The target was Coenzyme PQQ synthesis D from Thermoanaerobacterium, possibly just one domain of it.

Target sequence: MRYKKNNYVFIRKENDEEYLLYNSKKNETLLMNDIGYIIFEFAIKYENLDDIIYNVCKFTGDDIDSAKYTIKNFIDELIDKEIIIKVEKYE

Starting nanobody (VHH), numbered sequentially along the chain: EVQLVESGGGLVQTGDSLRLSCAASGSISRKVSEAWFRQAPGKQRELVARVYSDFLWEYADFAKVRFTISRDTAKQTVYLQMSSLRPEDTAVYYCAVDVDKKTYWGQGTQVTVSS

Computed backbone of the complex, before any changes:
């Protein structure tokens, strides 16, 4: 698995379309929509970016070429906000 | 370089709604966040709402129920929909855009809410 959830981040579904994220280390509260949650879940599930993008688009019905930049940018945002952490493999 | 133009401010009455717009020009790269701030006389500038992506955002506690941030990517415009306005919402509202760890600010738009 290429990414994992930051153990200091707690996620709670607030309603049908919104998730609350609390980073206890940064004392930071954010809101995420249902599509963002799908990208997050697939980012920690699949082993590489291509698989993450493919499966998100398969789930949403979006065209890969149209959505891949948006998905990649959001994964980068999840890393920047410390919601997910990159798992380094031994080389 | 990014230039920001706010519009939609004005004088309204308690309970009214108002939609602020912020049009951005110039090149906008990845990892852009867009925000609304406000500053009332004698107070520090404070966050109202910020959108980090189409999927991730935050609101100040006072804005959580009554205000909505949104954006129109095709127009490079960010909006703040304000409802149930109160006199304490009276302030200059500023649009801000973070690009490459630099923050660009608009000139601000005055919102005045009378009782």
């Amino acid at each position: 698995m290429r990414y994992k959830k930051n153990n200091y981040v707690f996620i709670r579904k607030e309603n049908d379309e919104e998730y609350l994220l609390y980073n206890s280390k940064k004392n930071e509260t954010l809101l995420m929509n249902d599509i963002g949650y799908i990208i997050f879940e697939f980012a920690i599930k699949y082993e590489n970016l291509d698989d993450i993008i493919y499966n998100v688009c398969k789930f949403t019905g979006d065209d890969i070429d149209s959505a891949k930049y948006t998905i990649k940018n959001f994964i980068d945002e999840l890393i920047d906000k410390e919601i997910i952490i990159k798992v380094e493999k031994y080389e | 370089e990014v230039q920001l133009v706010e519009s939609g401010g004005g004088l309204v009455q308690t309970g009214d709604s108002l939609r602020l717009s912020c049009a951005a020009s110039g090149s906008i790269s990845r990892k852009v966040s867009e925000a609304w701030f406000r500053q009332a006389p004698g107070k520090q500038r404070e966050l109202v709402a910020r959108v980090y992506s189409d999927f991730l955002w935050e609101y100040a506690d006072f804005a959580k129920v009554r205000f909505t941030i949104s954006r129109d990517t095709a127009k490079q415009t960010v909006y703040l929909q304000m409802s149930s306005l109160r006199p304490e919402d009276t302030a200059v509202y500023y649009c801000a855009v973070d690009v490459d760890k630099k923050t660009y600010w608009g000139q601000g738009t005055q919102v005045t809410v009378s009782s």

All structures and binding effects described here were inferred by computation, and none was observed experimentally.

The first step, R30->I/E58->L, ranked far lower than the starting design, which remained the reference. In CDR1, R30 had rested against target Y69 and N73. In CDR2, E58 had touched target L30 while lying near the like-charged target E28. Leucine removed that charge, but the variant could not be placed reliably on the target, leaving the cause unclear.

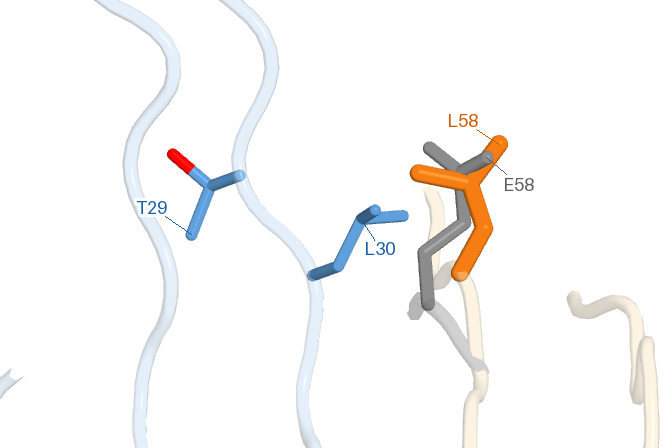
E58->L beside target T29 and L30, with the old side chain gray, the new one orange and target residues blue. Here and below, any dashes link polar atoms that lie close in one sampled model; the text goes by what most predictions agree on, which may be fewer bonds.

Y52->S/F55->G was computed to be strongly unfavorable and gave no dependable binding mode. Both edits removed CDR2 rings. Y52 had covered target L30, E77 and K81, while F55 had nestled among target N33 and the helical residues I35, G36, I39, T70 and F74. Glycine probably left that largely nonpolar pocket empty.

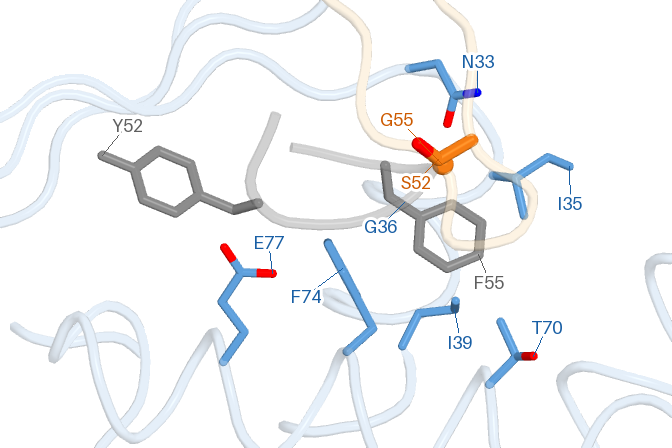
F55->G and Y52->S with target N33, I35, G36, I39, T70, F74 and E77.

R30->Y/Y52->I ranked lower. Y30 made no lasting contact in place of the arginine's, and I52 kept target K81 but no longer reached target L30 or E77. Binder S53 gained a hydrogen bond to target E77, apparently too little to offset the lost packing.

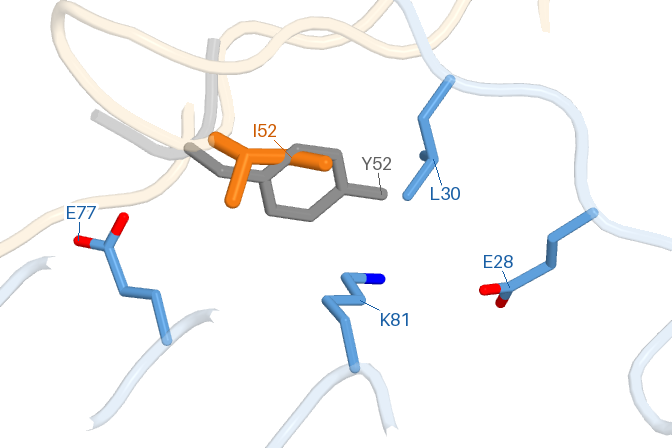
Y52->I near target E28, L30, E77 and K81.

L56->R/Y59->G was expected to hurt binding severely, and the complex became uncertain. In CDR2, L56 had occupied a hydrophobic patch of target L30, M32, F74 and I83, and Y59 had leaned on target L31. A long, charged arginine plausibly suited that patch poorly, although losing the tyrosine may also have mattered.

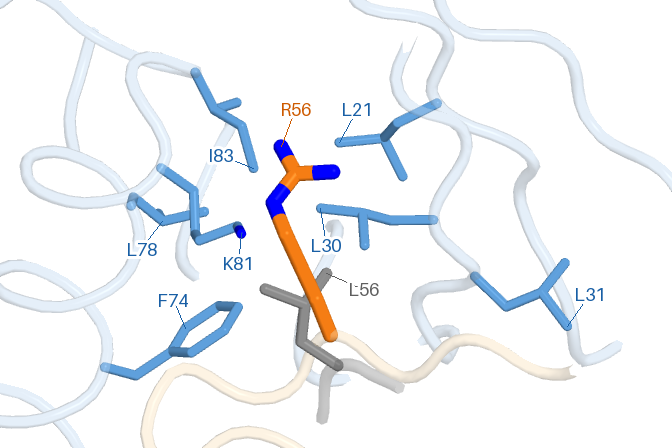
L56->R overlaid on the reference pose, among target L30, L31, F74, K81 and I83.

The step R30->K/S53->T/D54->S/F55->Y was computed to be unfavorable. Y55 kept the phenylalanine's contacts, S54 preserved the backbone hydrogen bond to target N33, and T53 packed against target F74 and E77. However, K30 had no stable partner, binder L56 lost target I83, and binder Y59 lost target L31. Those losses may explain the drop, as might a hydroxyl in a nonpolar pocket.

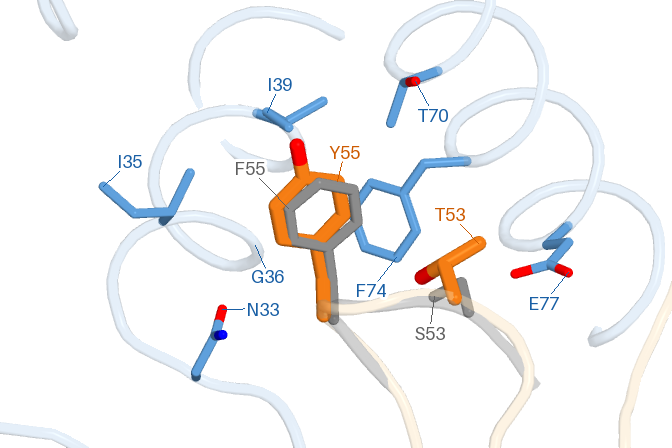
F55->Y and S53->T with target N33, I35, I39, T70, F74 and E77.

S53->E/D54->E/W57->Y/Y59->R ranked about level with the reference and was not kept. Like the tryptophan, Y57 lay across target strand residues E18, L31, M32 and N33. It added a hydrogen bond to target E18, with which R59 formed a salt bridge, and binder E58 was no longer close to target E28. Against these gains, E53 packed beside the like-charged target E77, and position 54 lost its bond to target N33. The effects may have cancelled.

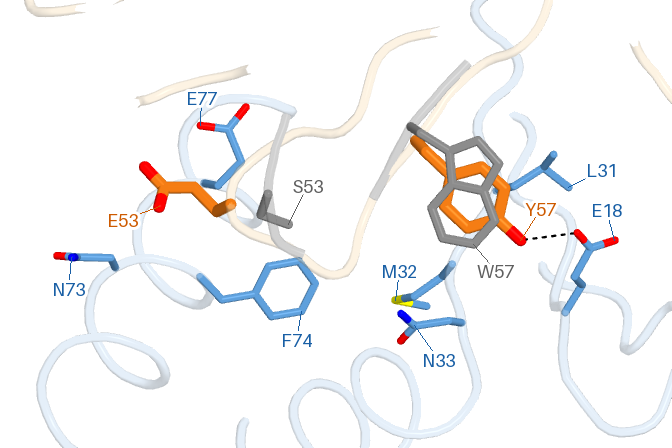
W57->Y and S53->E with target E18, L31, M32, N33, N73, F74 and E77.

With Y52->W/W57->D, the design ranked far lower and had no trustworthy pose. Aspartate replaced the broad ring at 57 with a short acid, probably a poor neighbor for target E18. Crowding by the larger W52 could also have contributed.

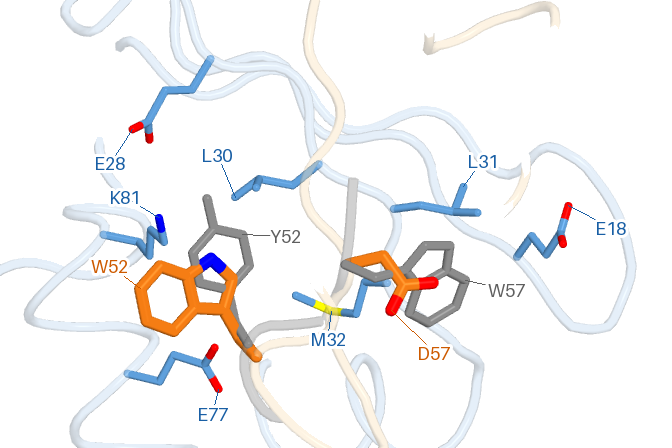
W57->D and Y52->W near target E18, L30, L31, M32, E77 and K81.

S53->N/D54->E was computed to be favorable and became the reference. S53 had only grazed target F74, whereas the larger, still neutral N53 packed against it. E54 retained the backbone hydrogen bond to target N33. Closer packing at 53 was a plausible cause, though neither edit was tested alone.

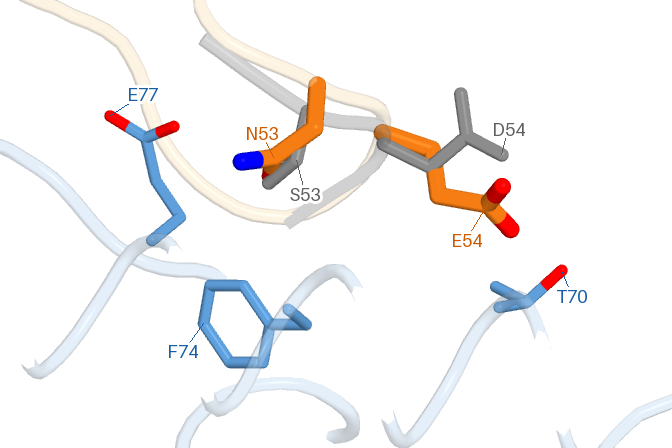
D54->E and S53->N near target T70, F74 and E77.

Y52->N/L56->N/W57->I/E58->V ranked far below this new reference, with no reliable placement. Y52 had been hydrogen-bonded to target K81, L56 had packed against target L30, F74 and I83, and W57 had covered the target strand. Shrinking both rings while making position 56 polar probably removed too much of the interface.

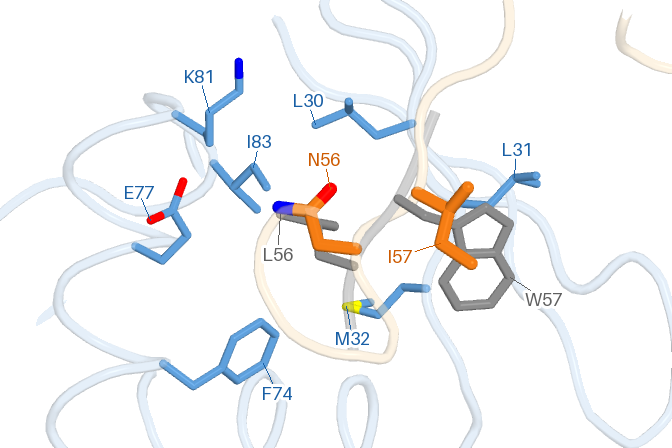
L56->N and W57->I overlaid on the reference pose, with target L30, L31, M32, F74 and I83.

F55->L/E58->T was expected to hurt greatly and left the binding mode unresolved. Leucine stayed hydrophobic but lacked the flat ring that had sat against target G36 and F74, suggesting that shape mattered there. The shorter T58, replacing a contact with target L30, may have shared responsibility.

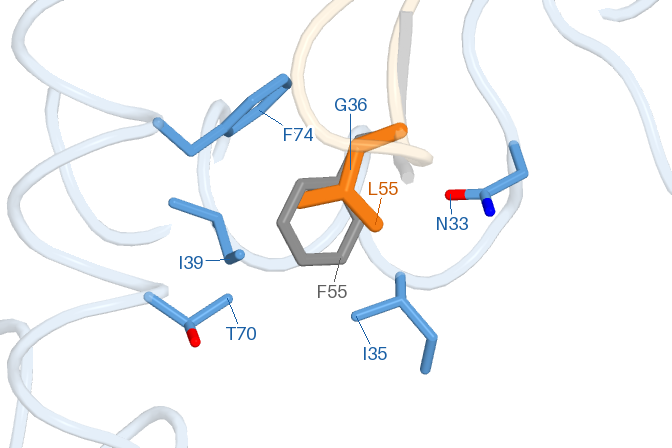
F55->L among target N33, I35, G36, I39, T70 and F74.

E54->N/E58->L ranked lower. N54 kept the backbone bond, L58 packed against target E28 and L30 without charge repulsion, and binder R30 gained target Y69. Yet binder F55 lost its packing on target N33, and binder W57 lost target E18 and M32. Looser seating of these rings may have outweighed the gains.

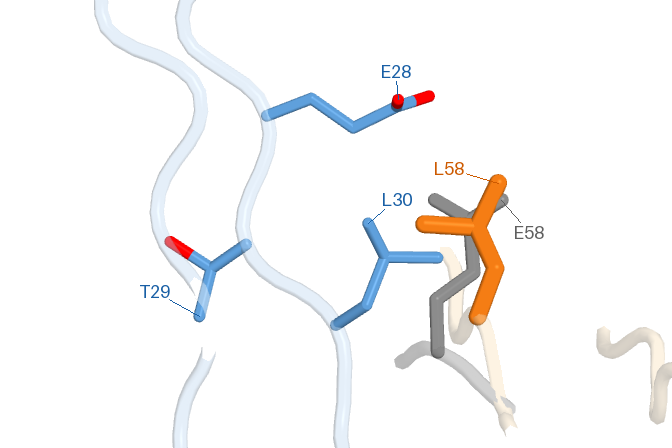
E58->L beside target E28, T29 and L30.

Y52->D/F55->S/L56->N/W57->R was computed to be highly unfavorable, and no convincing complex emerged. Every edit replaced an aromatic or aliphatic CDR2 side chain with a polar one, presumably leaving little to cover the target's nonpolar surface around L30, L31, I39 and F74.

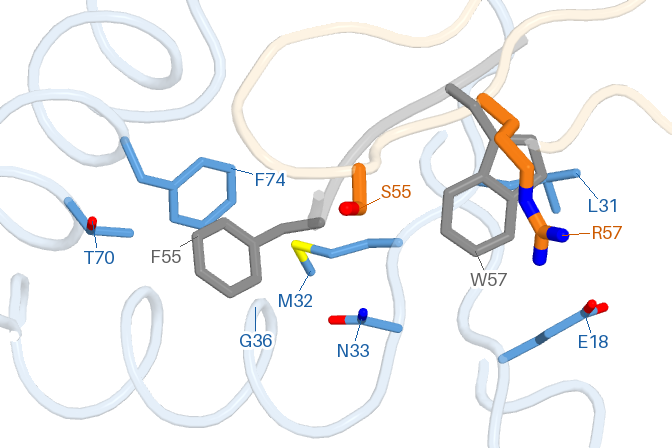
F55->S and W57->R overlaid on the reference pose, near target E18, L31, N33, G36, T70 and F74.

V32->A/E58->Q/V99->Q/K101->G was expected to help and was carried forward as the reference. Q58 kept the contact with target L30 while dropping the negative charge near target E28. Binder position 32 in CDR1 and positions 99 and 101 in CDR3 had no persistent contacts before or after. Relieved repulsion was a reasonable explanation, but the other edits could have acted indirectly, and neutral leucine or threonine at 58 had brought no gain in their combinations.

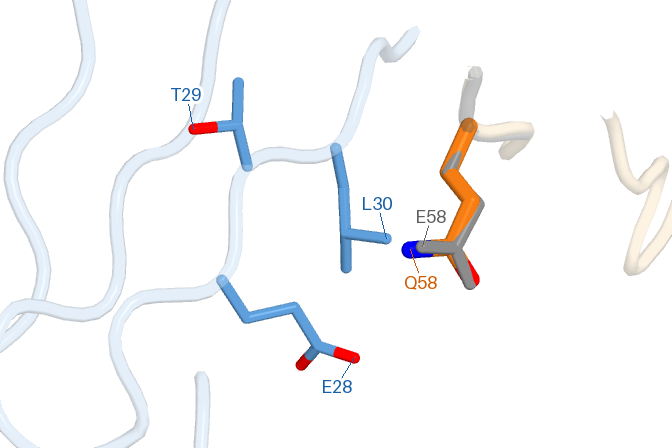
E58->Q beside target E28, T29 and L30.

E54->P/W57->I ranked far lower. The backbone bonds from 54 to target N33 and from 57 to target L31 both survived, but I57 lost all of the tryptophan's packing, and binder Y59 came away from target L31. Backbone pairing alone seemed insufficient, although proline may also have strained the loop.

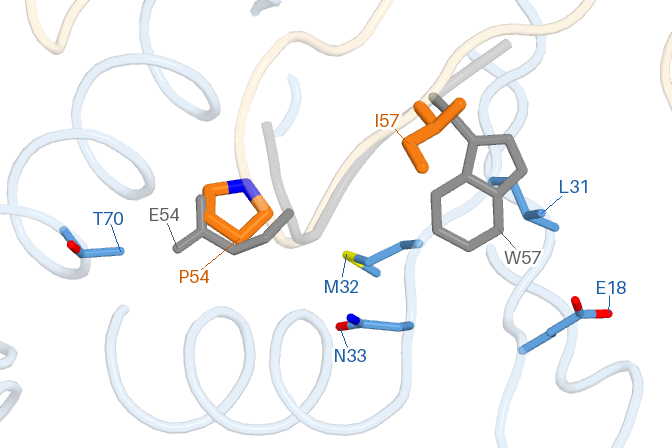
W57->I and E54->P with target E18, L31, M32, N33 and T70.

The CDR1 pair R30->D/E34->M was computed to be favorable and became the reference. R30 had by then only brushed target T70, and D30 merely brushed target N73. Binder position 34 had no consistent contact with either side chain. The contacts did not explain this gain.

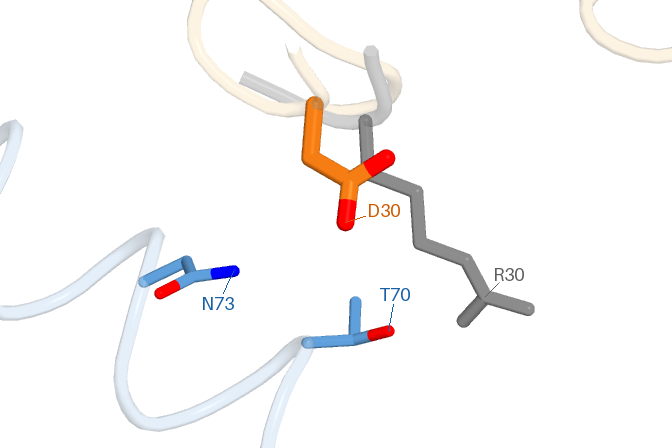
R30->D near target T70 and N73.

I28->T/K31->I/W57->T/D100->G was expected to hurt substantially. T57 kept the backbone bond to target L31 but none of the ring's packing, and binder I31 lost the lysine's contact with target N73. Binder positions 28 and 100 stayed out of steady contact. The missing ring was the likeliest cause, echoing the result with isoleucine at 57.

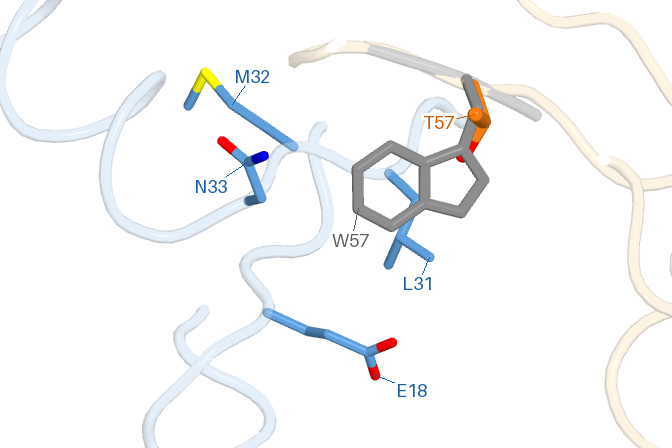
W57->T with target E18, L31, M32 and N33.

E54->A/L56->E ranked far lower. A54 preserved the backbone bond, and binder N53 gained a hydrogen bond to target E77. E56 formed a salt bridge with target K81, but lost the leucine's contact with target M32 and placed a carboxylate against target L30 and F74, near the acidic target E77. Burying that charge probably cost more than the salt bridge returned.

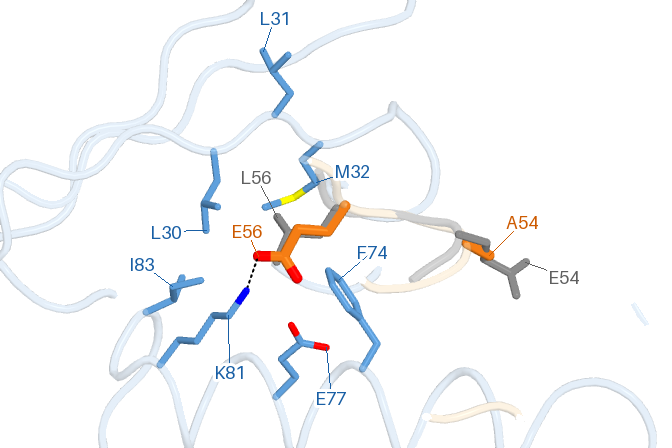
L56->E and E54->A with target L30, M32, F74, E77 and K81.

The best design overall carried R30->D/V32->A/E34->M/S53->N/D54->E/E58->Q/V99->Q/K101->G. It ranked far higher than the start, and its interface was predicted with confidence.

Final sequence: EVQLVESGGGLVQTGDSLRLSCAASGSISDKASMAWFRQAPGKQRELVARVYNEFLWQYADFAKVRFTISRDTAKQTVYLQMSSLRPEDTAVYYCAVDQDGKTYWGQGTQVTVSS

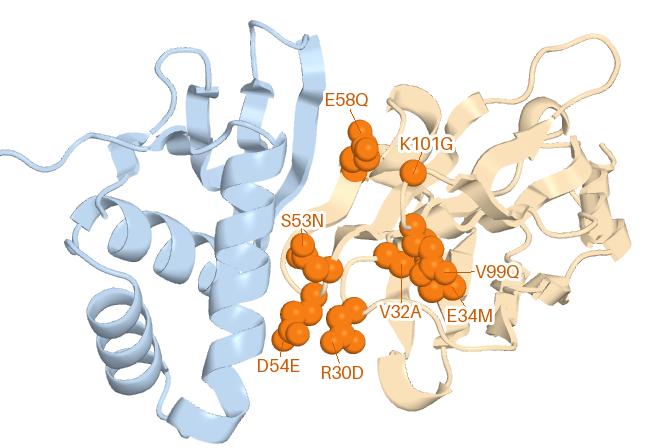
The final complex, with the target pale blue, the binder pale orange and side chains that differ from the start as orange spheres.

The predictions favored a binder whose CDR2 paired with the target strand, through backbone bonds from 54 and 55 to target N33 and from 57 to target L31. They favored phenylalanine at 55 in the pocket by target G36, I39 and F74, leucine at 56 on the patch around target L30 and M32, and an aromatic ring at 57, where tryptophan was retained and tyrosine appeared tolerable. Binder Y52 against target K81, Y59 against target L31 and K31 against target N73 supported this core.

At its edges, the preferred designs had neutral amides, N53 by target F74 and Q58 near target E28, along with glutamate at 54. The predictions argued against small or nonaromatic side chains at 52, 55 and 57, and against polar or charged ones at 56, even with a salt bridge available. Because every step combined edits, these single-position preferences remained inferences.